Client: The target is a DUF2805 domain-containing protein from Flavobacterium, possibly just one domain of it: MRKSKRPEISSAQTARVKKLALEERNPFEAIKKEFGFSEQEIIEIMKTLLKPDPFEVWRKKAVAAKPKPKAPKIDDFDEDLDGKYYIKNKF

The starting binder is this nanobody: QVQLVESGGGLVQAGGSLRLSCAASGSIARYDVLGWYRQAPGKQRELVAAITKAGILIYADSVKGRFTLSRDNAKNTVYLQMNSLKPEDTAVYYCNVDGYRQYWGQGTQVTVSS

Modelled complex:
């Protein structure tokens, strides 16, 4: 479900999005911090700013640059493992 | 596999209005971007207006406040309302949808006389 109204973004904002997208090591994070756009919204905007081939090159690089999720205390096992061995969802 | 057919172009005096329509042969709701581009003789094709699937509207500076993009998902149709037309708006206008791949209409000529 989309929220409220559709925001219109200015050419200055799209230029800033494009600059962040192309120059930052973590473009999704940088653009989200400054504009609040989700990854999917950023991808959609970039489709309007880049031709198809440069877009795909950019998208692959941007996705690869995302920080990997950290799993600080999840292992293969259930939280109520007692002596052994079971993965909670082993099927 | 979607076909796009533009209509509504023509000759109009400066200051006038036109409404372009783009009828799609299939659903437009699933595409990441719906939009209008234009190309004047000797120039590169440029974005005029777009709406993303997330609902973000983007207008070229040269048309902002004068052009309005809208859509009717039930009719699979995209519209461009063009007000306060100027001679520099003269171009072939193309409807575009962009998802897994892009699809383009044939273009409709808009000519604005001074």
């Amino acid at each position: 479900m989309r929220k409220s109204k559709r925001p219109e973004i200015s050419s200055a904002q799209t230029a800033r999005v494009k600059k962040l997208a192309l120059e930052e090591r973590n473009p999704f994070e940088a653009i989200k911090k400054e504009f609040g756009f989700s990854e999917q919204e950023i991808i959609e905007i970039m489709k309007t700013l880049l031709k198809p081939d440069p877009f795909e090159v950019w998208r692959k690089k941007a996705v690869a640059a995302k920080p990997k999720p950290k799993a600080p205390k999840i292992d293969d096992f259930d939280e109520d493992l007692d002596g052994k061995y079971y993965i909670k969802n082993k099927f | 596999q979607v076909q796009l057919v533009e209509s509504g172009g023509g000759l109009v005096q400066a200051g006038g209005s036109l409404r372009l329509s783009c009828a799609a042969s299939g659903s437009i709701a699933r595409y990441d971007v719906l939009g209008w581009y234009r190309q004047a003789p000797g120039k590169q094709r440029e974005l005029v207006a777009a709406i993303t699937k997330a609902g973000i509207l983007i207008y070229a500076d040269s048309v902002k406040g004068r052009f309005t993009l809208s859509r009717d998902n039930a009719k699979n149709t995209v519209y461009l309302q063009m007000n306060s037309l100027k001679p520099e708006d003269t171009a072939v206008y193309y409807c575009n949808v962009d998802g897994y791949r892009q699809y383009w209409g044939q273009g409709t000529q808009v000519t604005v006389s001074s």

Where do they meet?

Consultant: The nanobody's CDR2 runs along a target strand, Glu8 to Ser10, and lies against a helix bearing Glu41, Glu44 and Ile45. CDR1 and CDR3 meet that helix around Lys47. Numbering is sequential along each chain, not an antibody scheme. All structures here are computed, and every effect on binding is a prediction drawn from them.

Client: Round one is T52V+G55L. In CDR2, Thr52 hydrogen-bonds to and rests on target Glu44, while Gly55 grazes target Arg6 and Pro7. What happens?

Consultant: The pair is predicted to be severely damaging, so the start remains the parent sequence, the running best. No reliable pose emerges to explain why. Leucine may fit poorly in a turn suited to glycine, but the mutations are not separated.

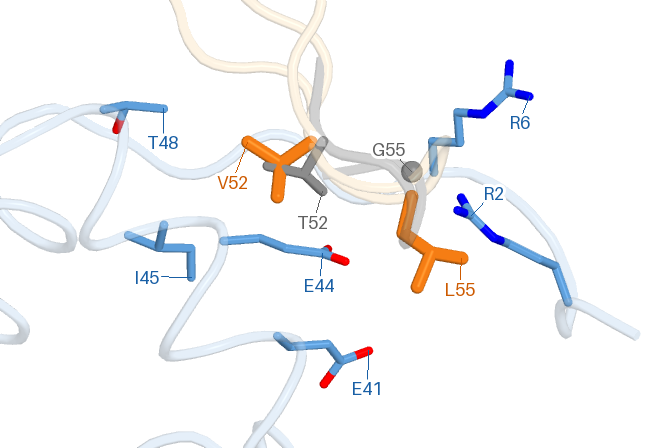
T52V+G55L laid onto the earlier pose near target Arg6, Glu41 and Glu44, with old side chains gray, new ones orange and target residues blue. The close-ups each come from a single predicted structure, whose polar contacts are dashed; the discussion ignores those that don't recur across predictions.

Client: And A54R? The binder's Ala54 touches target Glu41 and makes a backbone hydrogen bond to Glu44.

Consultant: The modelled interface improves, and A54R enters the parent sequence. Arg54 keeps that bond, lies against target Gln40, Glu41 and Glu44, and forms a salt bridge with Glu44. A long, positive side chain plausibly suits this acidic patch, even though the binder's Asp98 loses its salt bridge to target Lys47.

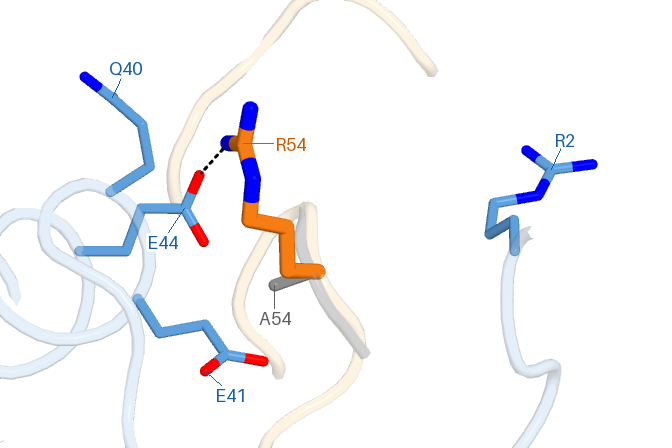
A54R with target Gln40, Glu41 and Glu44.

Client: What about K53R+I56D? Lys53 only brushes target Glu44, and Ile56 nestles against target Ile9, Phe37, Glu41 and Ile45.

Consultant: This variant is far inferior by the score and is dropped. Its placement is too uncertain to give contacts. Aspartate at 56 is the likelier culprit, since it would put a negative charge in a largely hydrophobic pocket beside Glu41, but Arg53 may contribute.

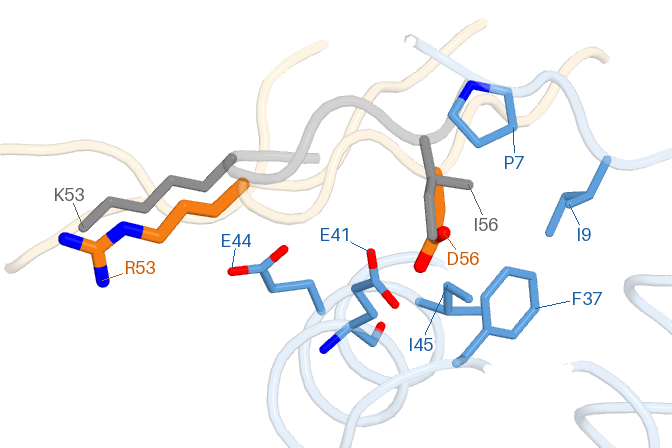
K53R+I56D laid onto the earlier pose, with target Ile9, Phe37, Glu41, Glu44 and Ile45.

Client: In CDR3, Asp98 now simply leans on target Lys47. How does D98R fare?

Consultant: It is predicted to strengthen binding and is carried forward. Arg98 hydrogen-bonds to the backbone of target Lys47 and Leu50, and packs against Lys47 and Pro52. Arginine next to lysine sounds unfavorable, but it probably reaches the carbonyl oxygens exposed at the helix end, which aspartate cannot donate hydrogen bonds to.

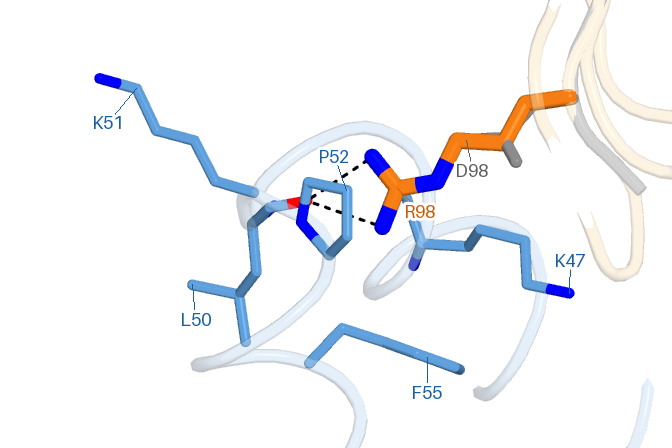
D98R with target Lys47, Leu50 and Pro52.

Client: Also in CDR3, Gln102 makes only glancing contact with target Pro52. What does Q102L do?

Consultant: The score is essentially unchanged, so the parent sequence stands. Leu102 settles onto Pro52, and the binder's Asp32 gains contact with target Glu44. A little hydrophobic contact at the rim apparently adds little.

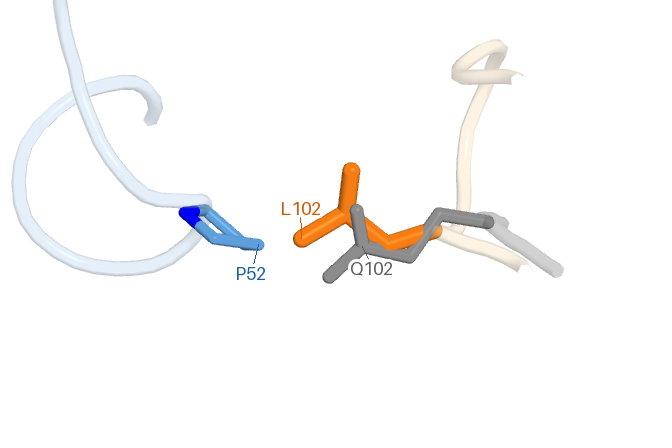
Q102L with target Pro52.

Client: Next is R54V+L57N. Arg54 covers target Gln40, Glu41 and Glu44, with its salt bridge. Leu57 touches target Glu8 and pairs backbone to backbone with Pro7 and Ile9.

Consultant: The modelled interface deteriorates, and neither is kept. Asn57 preserves the pairing and Val54 touches the same residues, but the salt bridge is gone. The binder's Lys53 and Tyr59 gain backbone hydrogen bonds, while its Asp32 and Val33 stop packing against target Lys47. Losing the positive charge is a plausible cause, though it is not isolated.

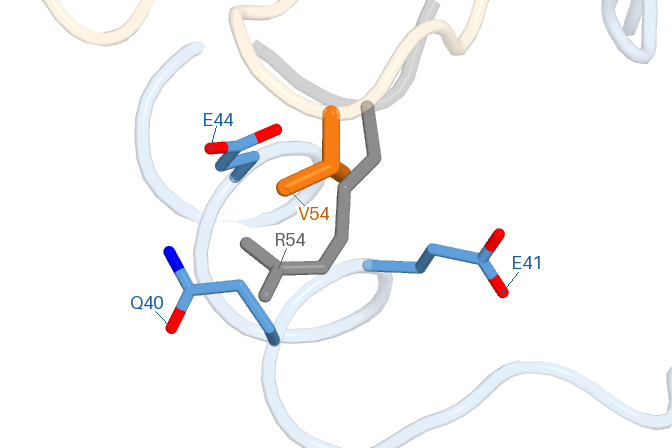
R54V with target Gln40, Glu41 and Glu44.

Client: And V33Y+R98Y? Val33 in CDR1 sits on target Lys47 and Thr48, and Arg98 bonds to the backbone at the helix end.

Consultant: Together they are predicted to destabilize the complex greatly, so both are discarded. Each tyrosine keeps its predecessor's packing partners, and the binder's Gln102 gains contact with target Pro52, but position 98 loses its hydrogen bonds. That loss, crowding from two large rings, or both could be responsible.

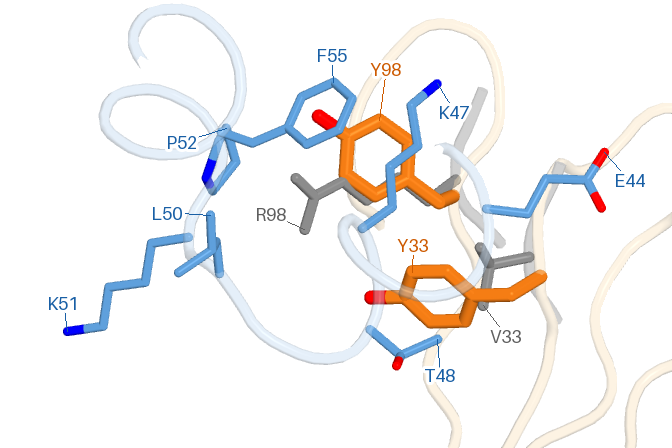
V33Y+R98Y with target Lys47, Thr48, Leu50 and Pro52.

Client: What of L57I+Y59L? Both binder residues rest on target Glu8, and Leu57 also pairs with the strand.

Consultant: The pair is predicted to be tolerated, without a gain that would replace the parent sequence. Both still touch Glu8, Ile57 keeps the pairing and reaches target Arg6, and the binder's Ile58 picks up target Ile45. The strand seems to depend mostly on backbone geometry.

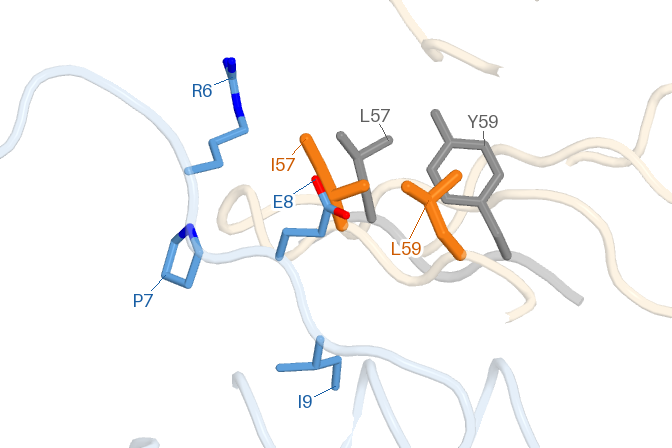
L57I+Y59L with target Arg6, Pro7, Glu8 and Ile9.

Client: Tyr100 in CDR3 scarcely meets target Lys47. Does Y100F matter?

Consultant: Predicted binding stays about level, and tyrosine is retained. Phe100 is just as peripheral, so the hydroxyl probably does little for the interface.

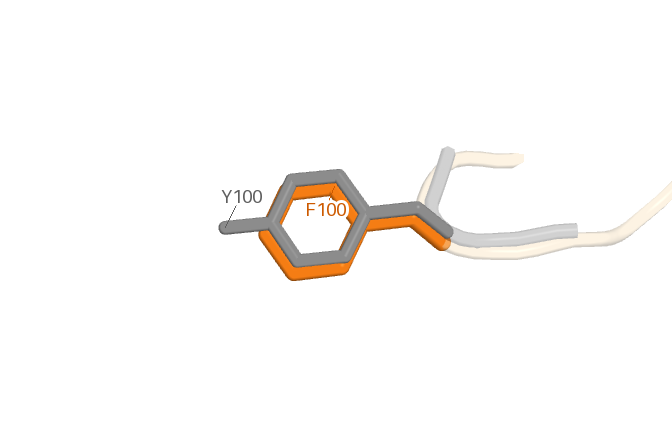
Y100F, with no target residue close enough to be drawn.

Client: How about L57Y, replacing the leucine that lies on target Glu8 and pairs with Pro7 and Ile9?

Consultant: It is neutral by the score and is not adopted. Tyr57 keeps those contacts and adds target Arg6, while the binder's Thr52 loses its hydrogen bond to target Glu44. The pairing evidently accommodates a large ring.

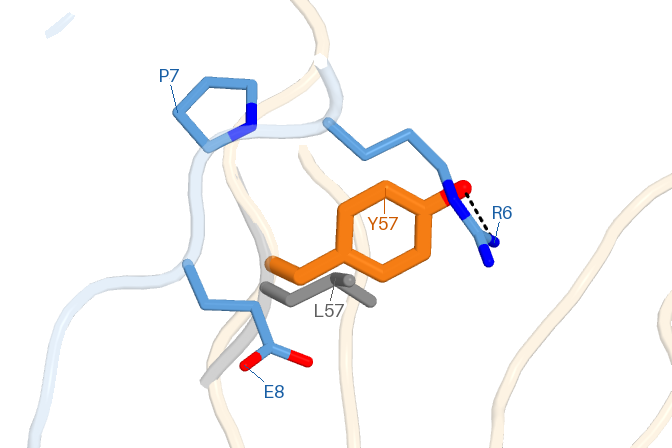
L57Y with target Arg6, Pro7 and Glu8.

Client: Now D32S+G55P. Asp32 in CDR1 packs and forms a salt bridge with target Lys47, but sits near the like charge of Glu44. Gly55 skims target Arg6 and Pro7.

Consultant: This combination is predicted to weaken binding and is set aside. Ser32 trades the salt bridge for a hydrogen bond, and Pro55 touches Arg6. The binder's framework gains contacts with target Thr48, but its Val33 leaves target Lys47 and its Asp61 loses a hydrogen bond to target Ser11. The lost charge pair or a stiffened turn could each outweigh the relief from repulsion.

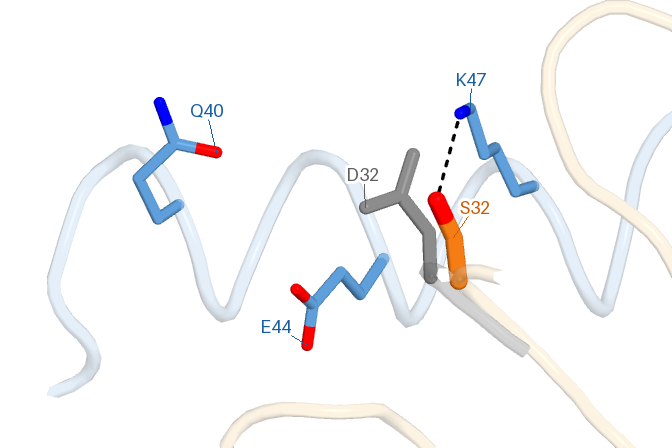
D32S with target Gln40, Glu44 and Lys47.

Client: What happens with R98P? Arg98 contacts target Lys47 and Pro52 and bonds to the backbone of Lys47 and Leu50.

Consultant: The modelled interface deteriorates sharply, so arginine stays. Pro98 hardly reaches target Lys47 and Thr48, and the binder's Gly99 loses its backbone hydrogen bond to Lys47. Proline cannot replace arginine's bonds and probably distorts the loop too.

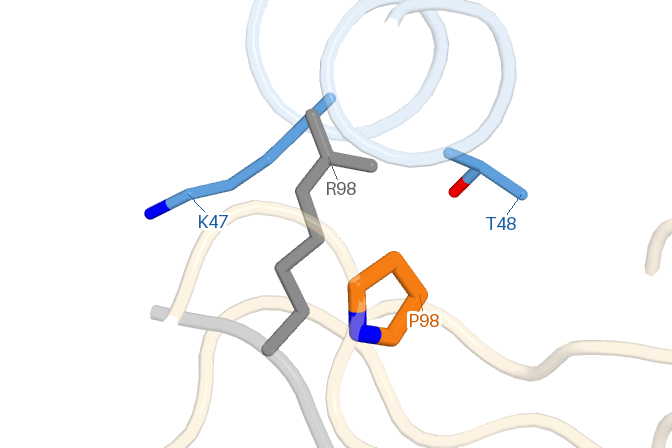
R98P with target Lys47 and Thr48, the old binder laid onto the new pose.

Client: V33I adds one carbon to a binder residue lying on target Lys47 and Thr48. What is the result?

Consultant: It is inferior by the score, and valine remains. Ile33 keeps both contacts and adds target Glu44, so the contacts do not explain the decline. Space may be tight here, which would also fit the variant carrying Tyr33.

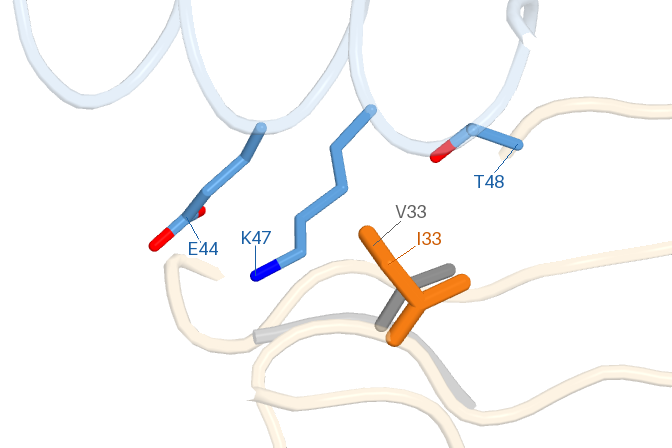
V33I with target Glu44, Lys47 and Thr48.

Client: And L57S, shrinking the residue that touches target Glu8 and pairs with Pro7 and Ile9?

Consultant: It is predicted to be tolerated, with no real change, and leucine stays. Ser57 keeps all those contacts. With serine and tyrosine both neutral, the backbone is probably what counts at 57.

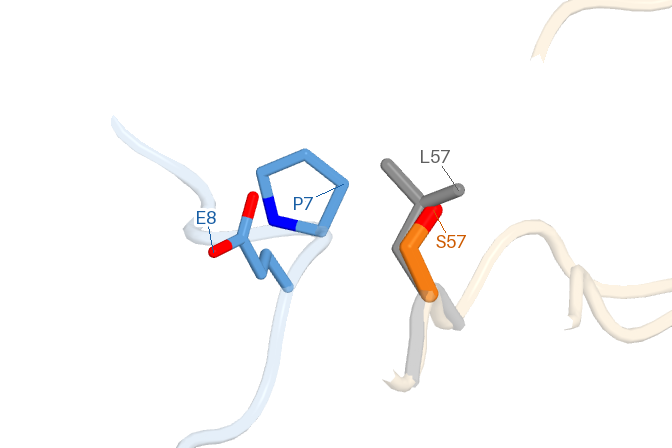
L57S with target Pro7 and Glu8.

Client: What about T52I+G99D? Thr52 rests on and hydrogen-bonds to target Glu44, and Gly99 makes a backbone hydrogen bond to target Lys47.

Consultant: The pair is predicted to be advantageous, and both join the parent sequence. Ile52 gives up the hydrogen bond but packs against target Glu41, Glu44 and Ile45, while Asp99 keeps the backbone bond. The binder's Lys53 and Tyr59 gain backbone bonds to target Glu44 and Ile9, respectively, though some packing on target Lys47 and Ile45 is lost elsewhere.

Broader packing at 52 may help, as may a negative charge near Lys47, and neither can be credited alone. The threonine hydroxyl looks dispensable, which points suspicion in round one toward Leu55.

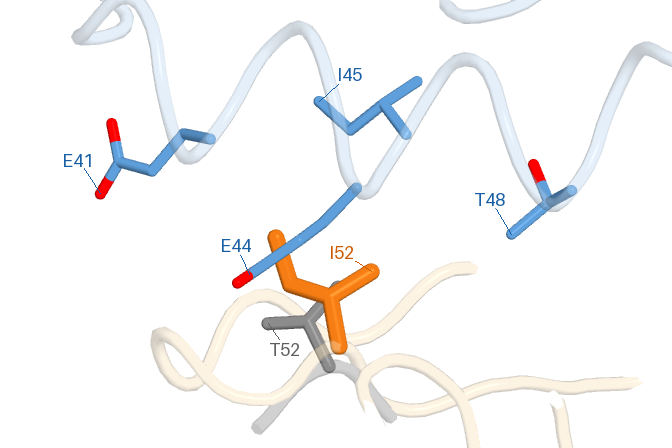
T52I with target Glu41, Glu44, Ile45 and Thr48, the old binder laid onto the new pose.

Client: And K53I+Y59H? Lys53 now makes a backbone hydrogen bond to target Glu44. Tyr59 lies on target Glu8 and pairs with the backbone of Ile9 and Ser11.

Consultant: They are predicted to weaken binding greatly and are not kept. His59 retains the pairing but leaves Glu8. Ile53 and the binder's Arg54 both lose their backbone bonds to Glu44, while its Tyr37 gains a hydrogen bond to target Thr48. Since leucine at 59 is tolerated in another pair, disruption around 53 seems the likelier cause, though histidine may share the blame.

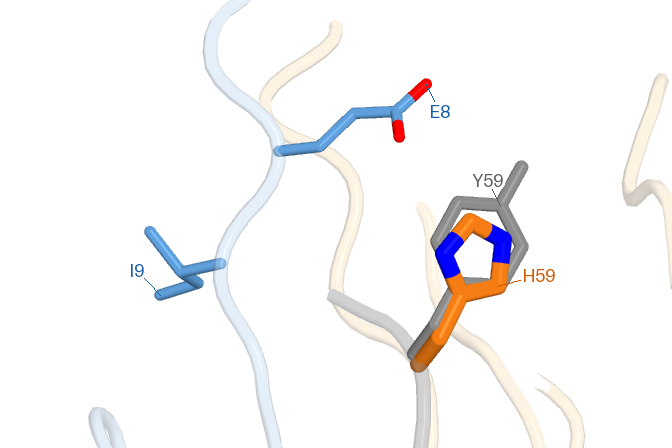
Y59H with target Glu8 and Ile9.

Client: Which design comes out best overall?

Consultant: The one carrying T52I+A54R+D98R+G99D. It is far superior to the start by the score, and its interface is modelled with confidence. Its sequence is: QVQLVESGGGLVQAGGSLRLSCAASGSIARYDVLGWYRQAPGKQRELVAAIIKRGILIYADSVKGRFTLSRDNAKNTVYLQMNSLKPEDTAVYYCNVRDYRQYWGQGTQVTVSS

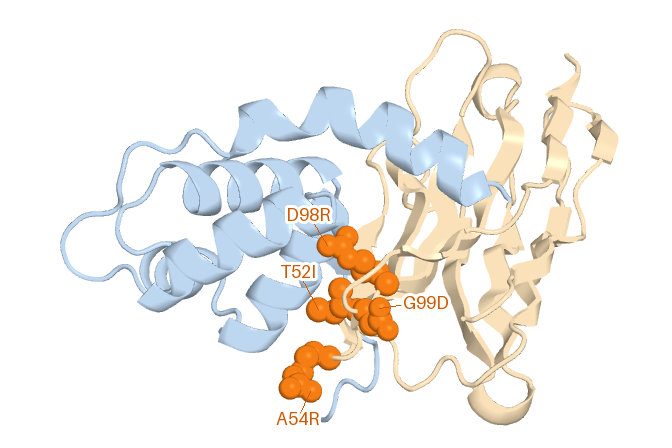
The whole final complex, target pale blue and binder pale orange, with side chains that differ from the start as orange spheres.

Client: So what does this target want from a binder?

Consultant: The predictions favor a CDR2 that pairs with the target strand through the backbone of 57 and 59, with considerable side-chain freedom at 57. Against the helix they favor hydrophobic residues at 52 and 56, a backbone at 53 and 54 placed to bond with target Glu44, and arginine at 54 over the acidic patch, although its salt bridge is absent from the final model. Around target Lys47 they favor aspartate at 32, a compact valine at 33 and a long hydrogen-bond donor, arginine, at 98. Aspartate suits 99, at least alongside Ile52.

They argue against proline at 98 and extra bulk at 33. On the weaker evidence of paired mutations, they also discourage a negative charge at 56, tyrosine at 98, and replacing Lys53 or Gly55. The changes at 100 and 102, on the rim, offer no predicted gain.